The target is cytochrome c551 from Thermoactinomycetaceae, and the sequence used here may be just one domain of the protein. The binding site combines a helical surface with neighbouring loops and is made up mostly of small or polar residues. The binder is a 114-residue nanobody, numbered sequentially along its chain rather than by an antibody convention.

Target sequence: MRKGWGFAAGVLLLLAACAPQQGQEQNSEPASPKTVYNNNCASCHGGNLEGGAGPSLKKVGNRYSAKDIEQVIQNGKGQMPAQNQLSDQERSKLASWLAEKK

Starting nanobody: QVQLVESGGGLVQAGGSLRLSCAASGSISSFLVTGWYRQAPGKQRELVAAISREGKPNYADSVKGRFTLSRDNAKNTVYLQMNSLKPEDTAVYYCNVVYRRNYWGQGTQVTVSS

Here is the predicted structure of the unmutated complex.
């Protein structure tokens, strides 16, 4: 289907010459918080937030605000490595989504 | 730097079994988490199974009871035993480790025919 092609219109500044990730930025949404979680966090915290190598996150919003969670994601904590591969938007949306888990 | 090499993929009929292997260039006892993801055509990559340094596994709901993750520290190898395979399990399977950062293998194709 055509929906994955919508990113072709975003090359106004010619910066794409060397950074052709080309993103799906024009009509593409950033990956959902659940998708970001599944790709970056679930191996440690479980596919259903139940925990594993890291603690359960099912109720993490009861103890941490979205801002607190964002700092942990950005900087890491203890054995949890920083998640520097996430964009600012991905990190913020993920942190807000996790803060809703009470 | 960690390098990961997957093997064991292939074509299998529904109900069959495969065992995937992931050989690591570093000591797997040092990794925080080792596991497998998969990406089916047209879908986003998803966690299949992961095992902590302490040996605590976790599995996606869709594979619980059918897939078993294990590791052999002496061979620096992680295994995914996949039983009772379904066409929905068709995907590229990626080995993943978390050490100081995420490392990924190149992937191995698993195709389950009906």
């Amino acid at each position: 289907m055509r929906k994955g092609w919508g990113f072709a219109a975003g090359v106004l500044l010619l910066l794409a010459a060397c950074a052709p990730q080309q993103g799906q930025e024009q009509n593409s949404e950033p990956a959902s918080p659940k998708t970001v979680y599944n790709n970056n966090c679930a191996s440690c915290h479980g596919g259903n937030l139940e925990g594993g190598a890291g603690p359960s996150l099912k109720k993490v919003g009861n103890r941490y605000s979205a801002k607190d969670i964002e700092q942990v994601i950005q900087n890491g904590k203890g054995q949890m490595p920083a998640q520097n591969q996430l964009s600012d938007q991905e990190r913020s949306k993920l942190a807000s989504w996790l803060a809703e888990k009470k | 730097q960690v390098q990961l090499v997957e093997s064991g993929g292939g074509l299998v009929q529904a109900g069959g079994s495969l065992r995937l292997s992931c050989a690591a260039s570093g000591s797997i006892s040092s990794f925080l988490v080792t596991g497998w993801y998969r990406q089916a055509p047209g879908k986003q990559r998803e966690l299949v199974a992961a095992i902590s340094r302490e040996g605590k596994p976790n599995y996606a709901d869709s594979v619980k009871g059918r897939f078993t993750l294990s590791r052999d520290n002496a061979k620096n190898t992680v295994y995914l035993q996949m039983n009772s395979l379904k066409p929905e399990d068709t995907a590229v399977y990626y080995c993943n480790v978390v050490y100081r950062r995420n490392y990924w293998g190149q992937g191995t194709q698993v195709t389950v025919s009906s």

In the starting design, the nanobody's Val33 in CDR1 rests against target Ser43 and Cys44. Framework Leu47 covers target Ala42 and Ser43, Ala50 in CDR2 also meets Ser43, and Val98 in CDR3 lies against target Pro81. All structures and binding effects described here come from computed models of the complex, not from measurement. Mutations are always in the nanobody, and each mutant is compared with the best design so far.

The first mutant combines Leu32 to Pro in CDR1 with Asn102 to Leu in CDR3, and is computed to be unfavorable. Leu32 originally grazes target Ala53 and Gln79, while Asn102 grazes target Gln83 and Gln85. The mutant cannot be placed reliably on the target. Proline may distort CDR1, and leucine offers no side-chain hydrogen bonds to a polar surface, but the two effects cannot be separated.

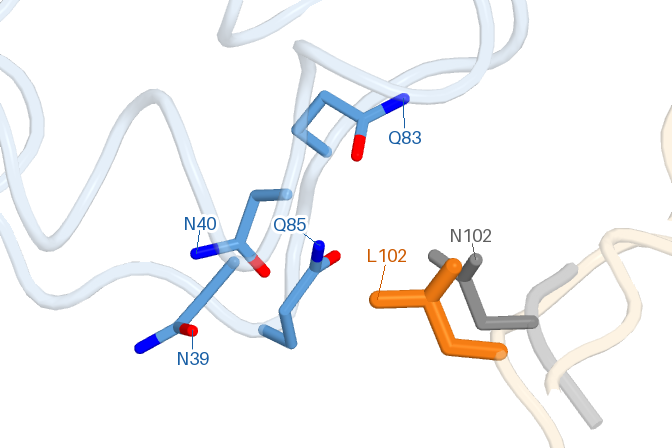
Asn102 to Leu with target Asn39, Asn40, Gln83 and Gln85, showing the old side chain in gray, the new one in orange and target residues in blue. In every panel, a dashed line is a polar contact in that particular model; the text counts only contacts that most of the models share.

With Asn102 to Gln alone, predicted binding is stronger. In place of its faint contact with target Gln83 and Gln85, the residue now hydrogen bonds to target Asn40 and the backbone of Asn39. Glutamine keeps the amide and adds a methylene, which probably gives it the reach to meet this helix. The nanobody's Arg45 and Arg53 also gain hydrogen bonds, to target Asn39 and Gln79 respectively. Gln102 is carried forward.

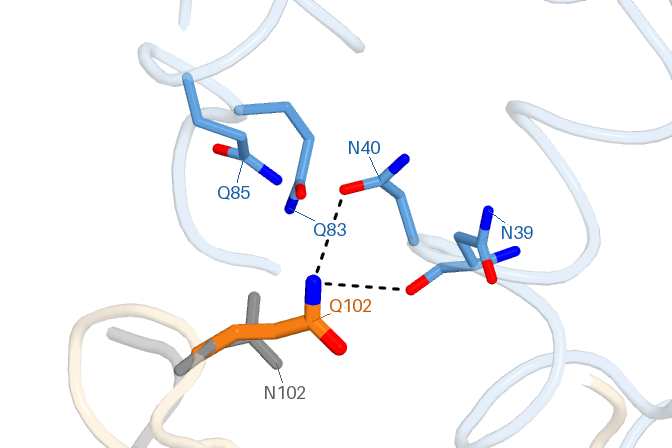
Asn102 to Gln, with target Asn39, Asn40, Gln83 and Gln85.

Changing Leu32 to Phe makes computed binding go down. Leucine by now sits against target Pro81, and the larger ring extends that contact to Cys44 and Gln79. The nanobody shifts, however, gaining some contacts through Val98 and Gln102 while losing the hydrogen bonds from Arg45 and Arg53. The ring seems to fit only at the expense of polar contacts elsewhere.

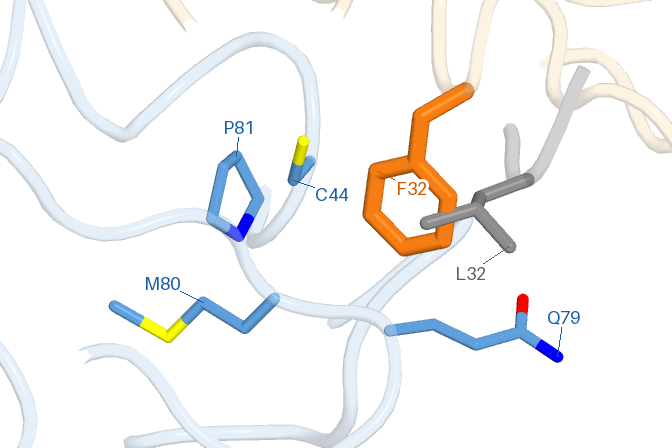
Leu32 to Phe, with target Cys44, Gln79, Met80 and Pro81.

Ala50 to Tyr, in CDR2, is predicted to destabilize the complex. The alanine methyl group lies directly against target Ser43, and with tyrosine the model finds no dependable binding arrangement. There is probably too little room here for an aromatic ring.

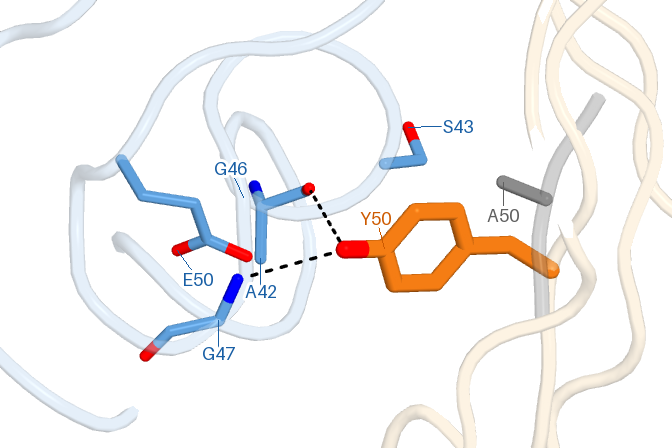
Ala50 to Tyr, with target Ala42, Ser43, Gly46, Gly47 and Glu50.

Pairing Val33 to Ser with Tyr99 to Thr leaves computed binding about the same. Position 33 trades its packing against target Ser43 and Cys44 for a hydrogen bond to the Ser43 backbone, plausibly an even exchange. Position 99 in CDR3 only brushes target Pro81 with either side chain. The best design so far is unchanged.

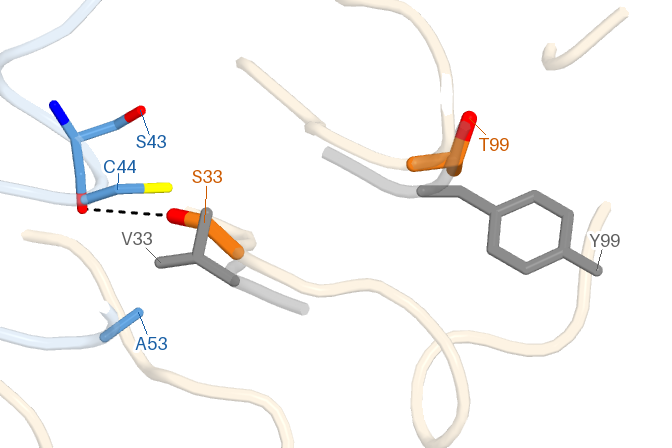
Val33 to Ser and Tyr99 to Thr, with target Ser43, Cys44 and Ala53.

When the mutation is Leu32 to Ala, the modelled interface deteriorates sharply. Leucine's contact with target Pro81 gives way to a complex with no well-defined orientation. Taken with the phenylalanine result, this suggests that the position needs enough nonpolar bulk to reach the proline, but not so much that it displaces the nanobody.

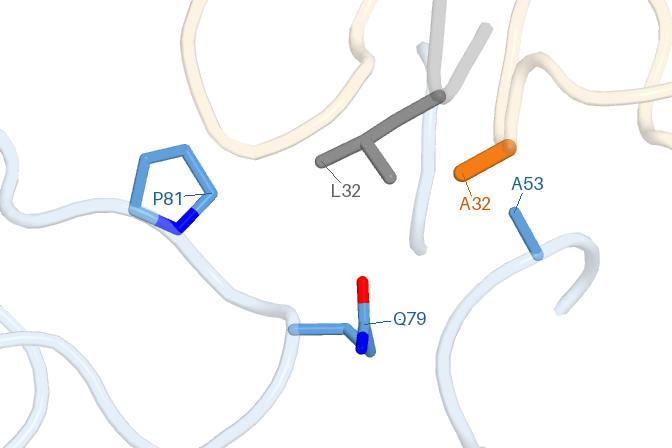
Leu32 to Ala, with target Ala53, Gln79 and Pro81.

Pro57 to Thr in CDR2, together with Arg100 to Gly in CDR3, is computed to be roughly neutral. Neither residue at position 57 has a lasting contact with the target. Arg100 skims target Pro81, and glycine skims Pro81 and Ala82. Elsewhere, the nanobody's Lys56 settles against target Gly52 and its Asn58 hydrogen bonds to target Glu50, but the Arg45 and Arg53 bonds disappear. These gains and losses may cancel, and neither mutation is kept.

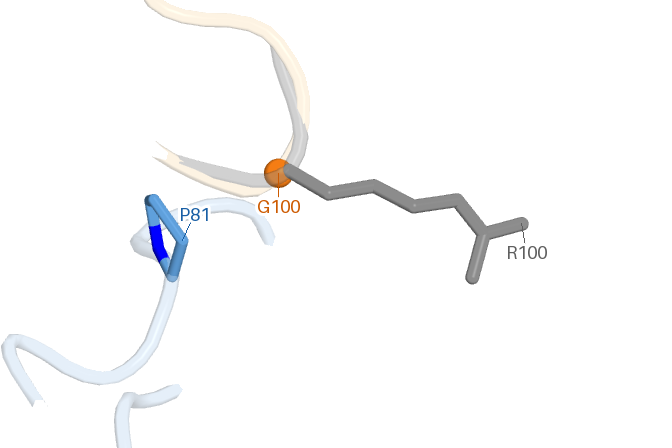
Arg100 to Gly, with target Pro81.

Predicted binding is much weaker for Val33 to Met combined with Asn58 to Gln. Beforehand, Val33 lies against target Ser43 and Cys44, and Asn58 in CDR2 lightly touches target Ser43 and Gly52. Afterwards, no convincing placement emerges. Both side chains grow longer, so crowding near Ser43 is a reasonable explanation, though either could be responsible.

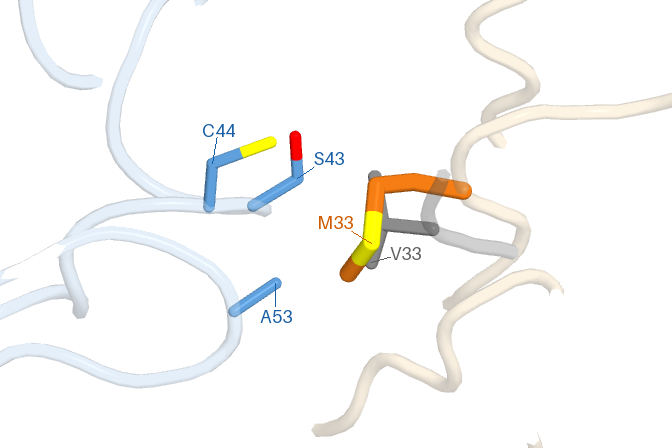
Val33 to Met, with target Ser43, Cys44 and Ala53.

Ala50 to Gln with Asn58 to Ser is computed to be strongly unfavorable. The original residues both border target Ser43, Ala50 closely and Asn58 loosely, and the mutant's position on the target becomes uncertain. As with tyrosine, a larger residue at position 50 may not fit, although shortening Asn58 could contribute too.

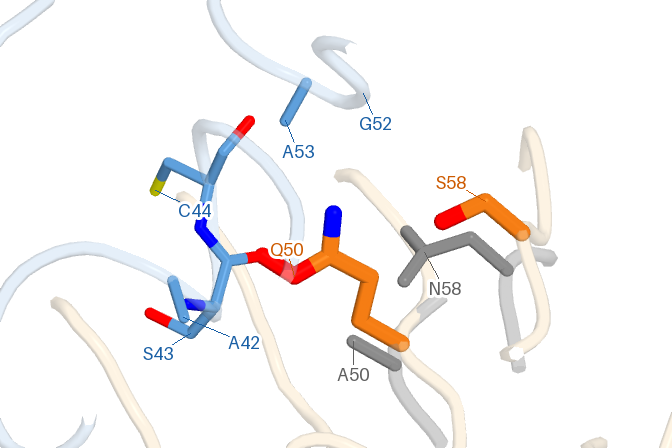
Ala50 to Gln and Asn58 to Ser, with target Ala42, Ser43, Cys44, Gly52 and Ala53.

Val33 to Ser returns alongside Asn96 to Ile in CDR3, and the modelled interface improves greatly. Ser33 again replaces valine's packing with a hydrogen bond to the backbone of target Ser43, while position 96 only grazes Ser43 before and after. The surrounding contacts rearrange. The nanobody's Tyr37 moves its packing from target Ser43 to Asn38, Val98 meets target Cys44, and Gln102 exchanges its hydrogen bond to target Asn40 for one to Ser43. Arg45 loses its bond to target Asn39.

Since Ser33 was part of a neutral pair earlier, Ile96 may matter, perhaps by supporting the nanobody's own binding surface. Its direct contact does not explain the gain, however, and neither mutation is tested alone. Both are carried forward.

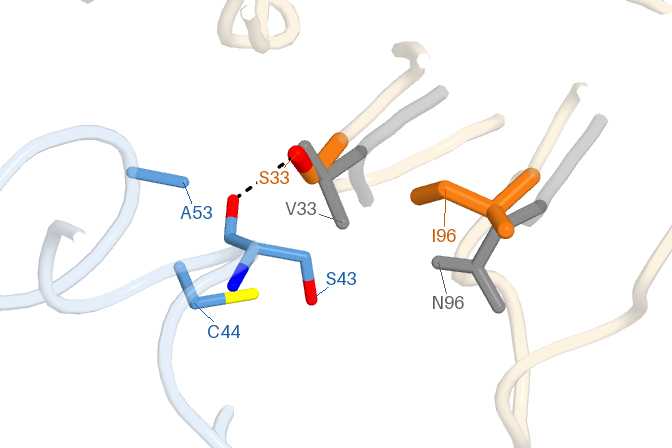
Val33 to Ser and Asn96 to Ile, with target Ser43, Cys44 and Ala53.

Tyr59 to Arg, in CDR2, has little effect on predicted binding. Tyrosine is in marginal contact with target Glu50. Arginine could in principle form a salt bridge with that carboxylate, but makes no persistent contact with the target. The nanobody's Lys56 comes against target Gly52 without a clear benefit, and Tyr59 stays.

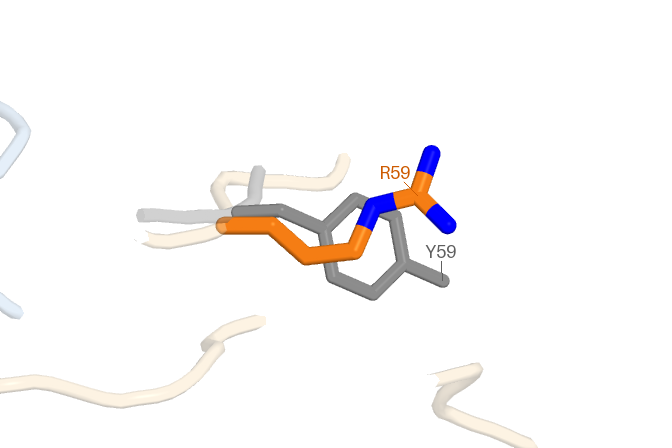
Tyr59 to Arg, with no target residue close enough to be drawn.

With Ser33 to Tyr and Ala50 to Thr, computed binding drops steeply. Ser33 had hydrogen bonded to the backbone of target Ser43 and Ala50 had rested against the same residue, but the mutant has no reliable docked position. The two mutations cannot be judged separately, yet every mutant that enlarges position 50, or takes position 33 beyond valine's size, fares poorly. This points to a tight fit around Ser43.

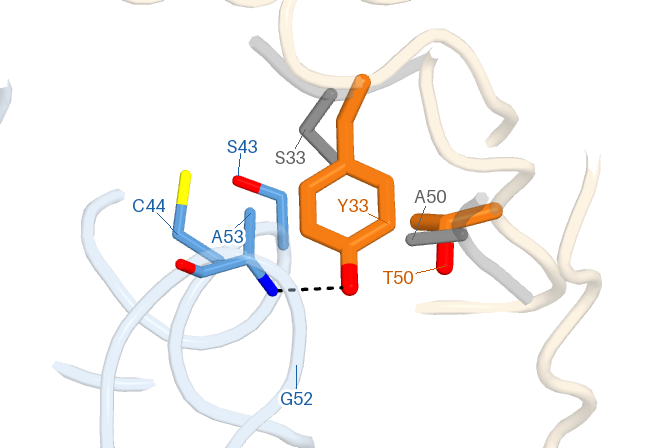
Ser33 to Tyr and Ala50 to Thr, with target Ser43, Cys44, Gly52 and Ala53.

The CDR2 pair Ser52 to Leu and Arg53 to Thr is predicted to destabilize the complex considerably. Leucine retains serine's contact with target Ala53, but the short threonine loses arginine's hydrogen bond to target Gln79. Farther away, the nanobody's Gln44 leaves target Thr35 and its Asp61 loses a hydrogen bond to target Asn48, while Arg45 gains a backbone hydrogen bond with target Asn38. Lost reach at position 53 and added bulk at 52 may both disturb how the nanobody sits.

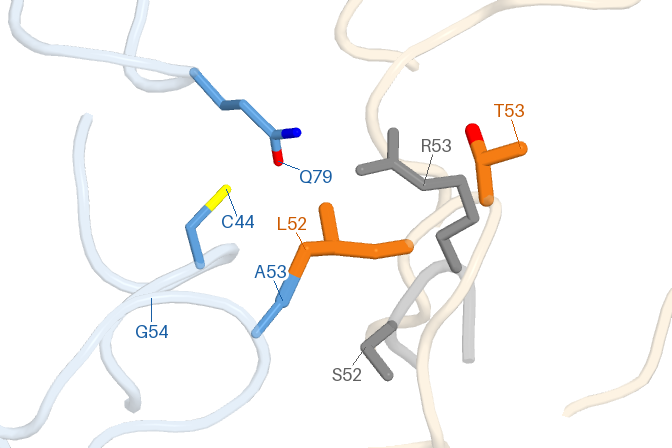
Ser52 to Leu and Arg53 to Thr, with target Cys44, Ala53, Gly54 and Gln79.

For Val98 to Ile with Tyr99 to Glu, both in CDR3, predicted binding is far weaker. Valine packs against target Cys44, whereas isoleucine, despite being larger, only grazes Ser43 and Cys44. Position 99 gives up its slight contact with target Pro81, and the nanobody's Asn58 loses its hydrogen bond to the backbone of target Gly51. A poorer fit at 98 or the new charge at 99 could be the cause.

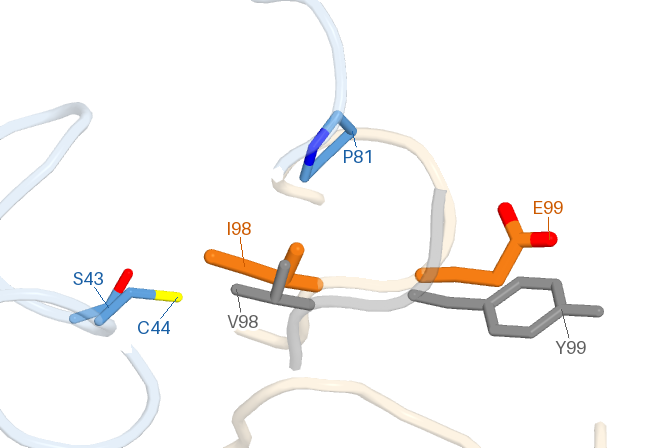
Val98 to Ile and Tyr99 to Glu, with target Ser43, Cys44 and Pro81.

Leu32 to Phe, now in the design containing Ser33 and Ile96, is computed to be unfavorable. Leucine lies against target Gln79 and Pro81, while the ring contacts Cys44, Ala53 and Gln79 and no longer packs against the proline. As before, the nanobody's Arg53 loses its hydrogen bond to Gln79. The repeated loss suggests that the ring interferes with that pairing.

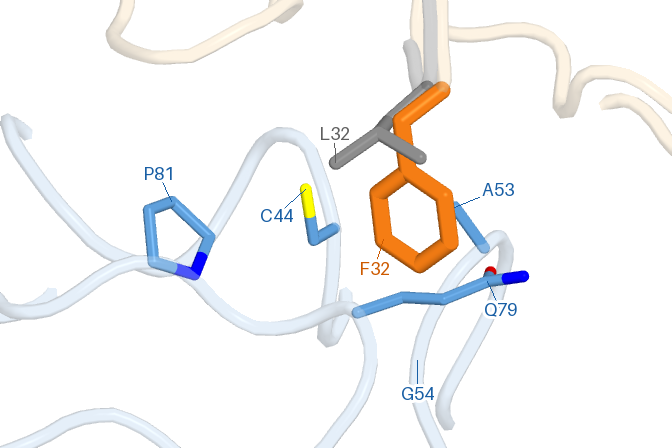
Leu32 to Phe, with target Cys44, Ala53, Gly54, Gln79 and Pro81.

Combining Pro57 to Thr with Arg100 to Gln makes computed binding go up. Position 57 still has no stable contact with the target, and position 100 still just brushes target Pro81. The nanobody's Lys56 gains contact with target Gly52, this time with the Arg53 hydrogen bond intact. Removing proline might let CDR2 settle, but the Lys56 contact also appears in neutral mutants, so the contacts do not fully explain the gain. Both mutations are kept.

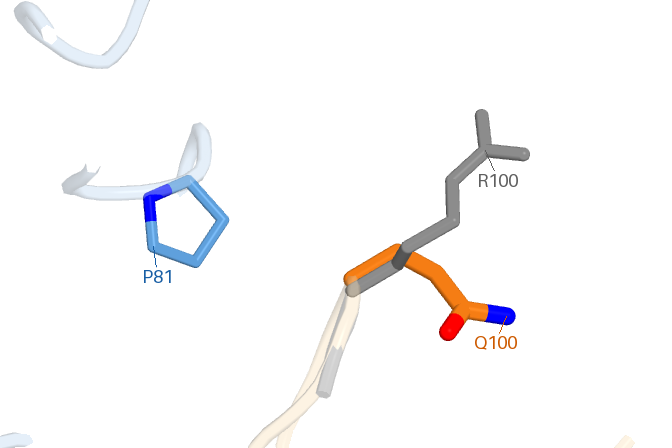
Arg100 to Gln, with target Pro81.

This last mutant is the best design overall. It carries Val33 to Ser, Pro57 to Thr, Asn96 to Ile, Arg100 to Gln and Asn102 to Gln. Its interface is modelled with confidence, and its predicted binding is much stronger than that of the starting nanobody.

Final nanobody: QVQLVESGGGLVQAGGSLRLSCAASGSISSFLSTGWYRQAPGKQRELVAAISREGKTNYADSVKGRFTLSRDNAKNTVYLQMNSLKPEDTAVYYCIVVYQRQYWGQGTQVTVSS

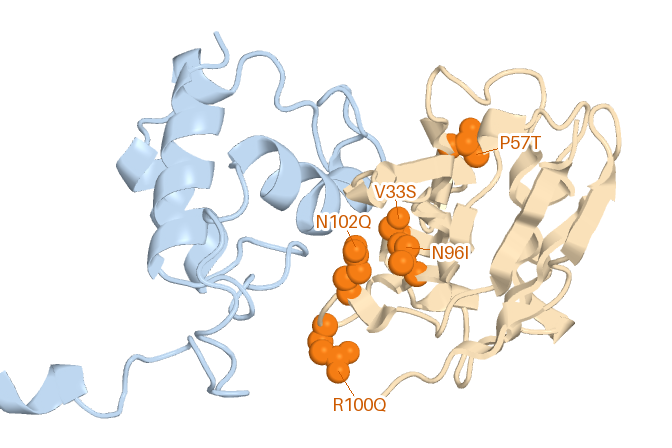
The whole final complex, with the target in pale blue, the nanobody in pale orange and the side chains that differ from the start as orange spheres.

The predictions favor a close fit around target Ser43 and Cys44. On the nanobody, that means a small residue at 33, such as a serine that can bond to the target backbone, with alanine at 50, leucine at 47 and valine at 98. Ser33 does best in the company of Ile96. Target Gln79 and Pro81 are best met by a medium-sized aliphatic residue, Leu32.

Around this centre, the models favor polar side chains with enough reach. Gln102, the only gain traced to a single mutation, bonds to target Ser43 and the Asn39 backbone. Arg53 reaches target Gln79, and Asn58 reaches target Glu50 and the Gly51 backbone. Framework Tyr37 and Gln44 engage the target helix at Asn38, Asn39 and Thr35, while Ser52 and Lys56 lie against target Ala53 and Gly52, although none of these is varied alone. Nanobody positions 57, 59 and 100 have little direct contact and appear more tolerant of change. The predictions argue against bulky residues at 33, anything larger than alanine at 50, and either shrinking Leu32 to alanine or replacing it with phenylalanine.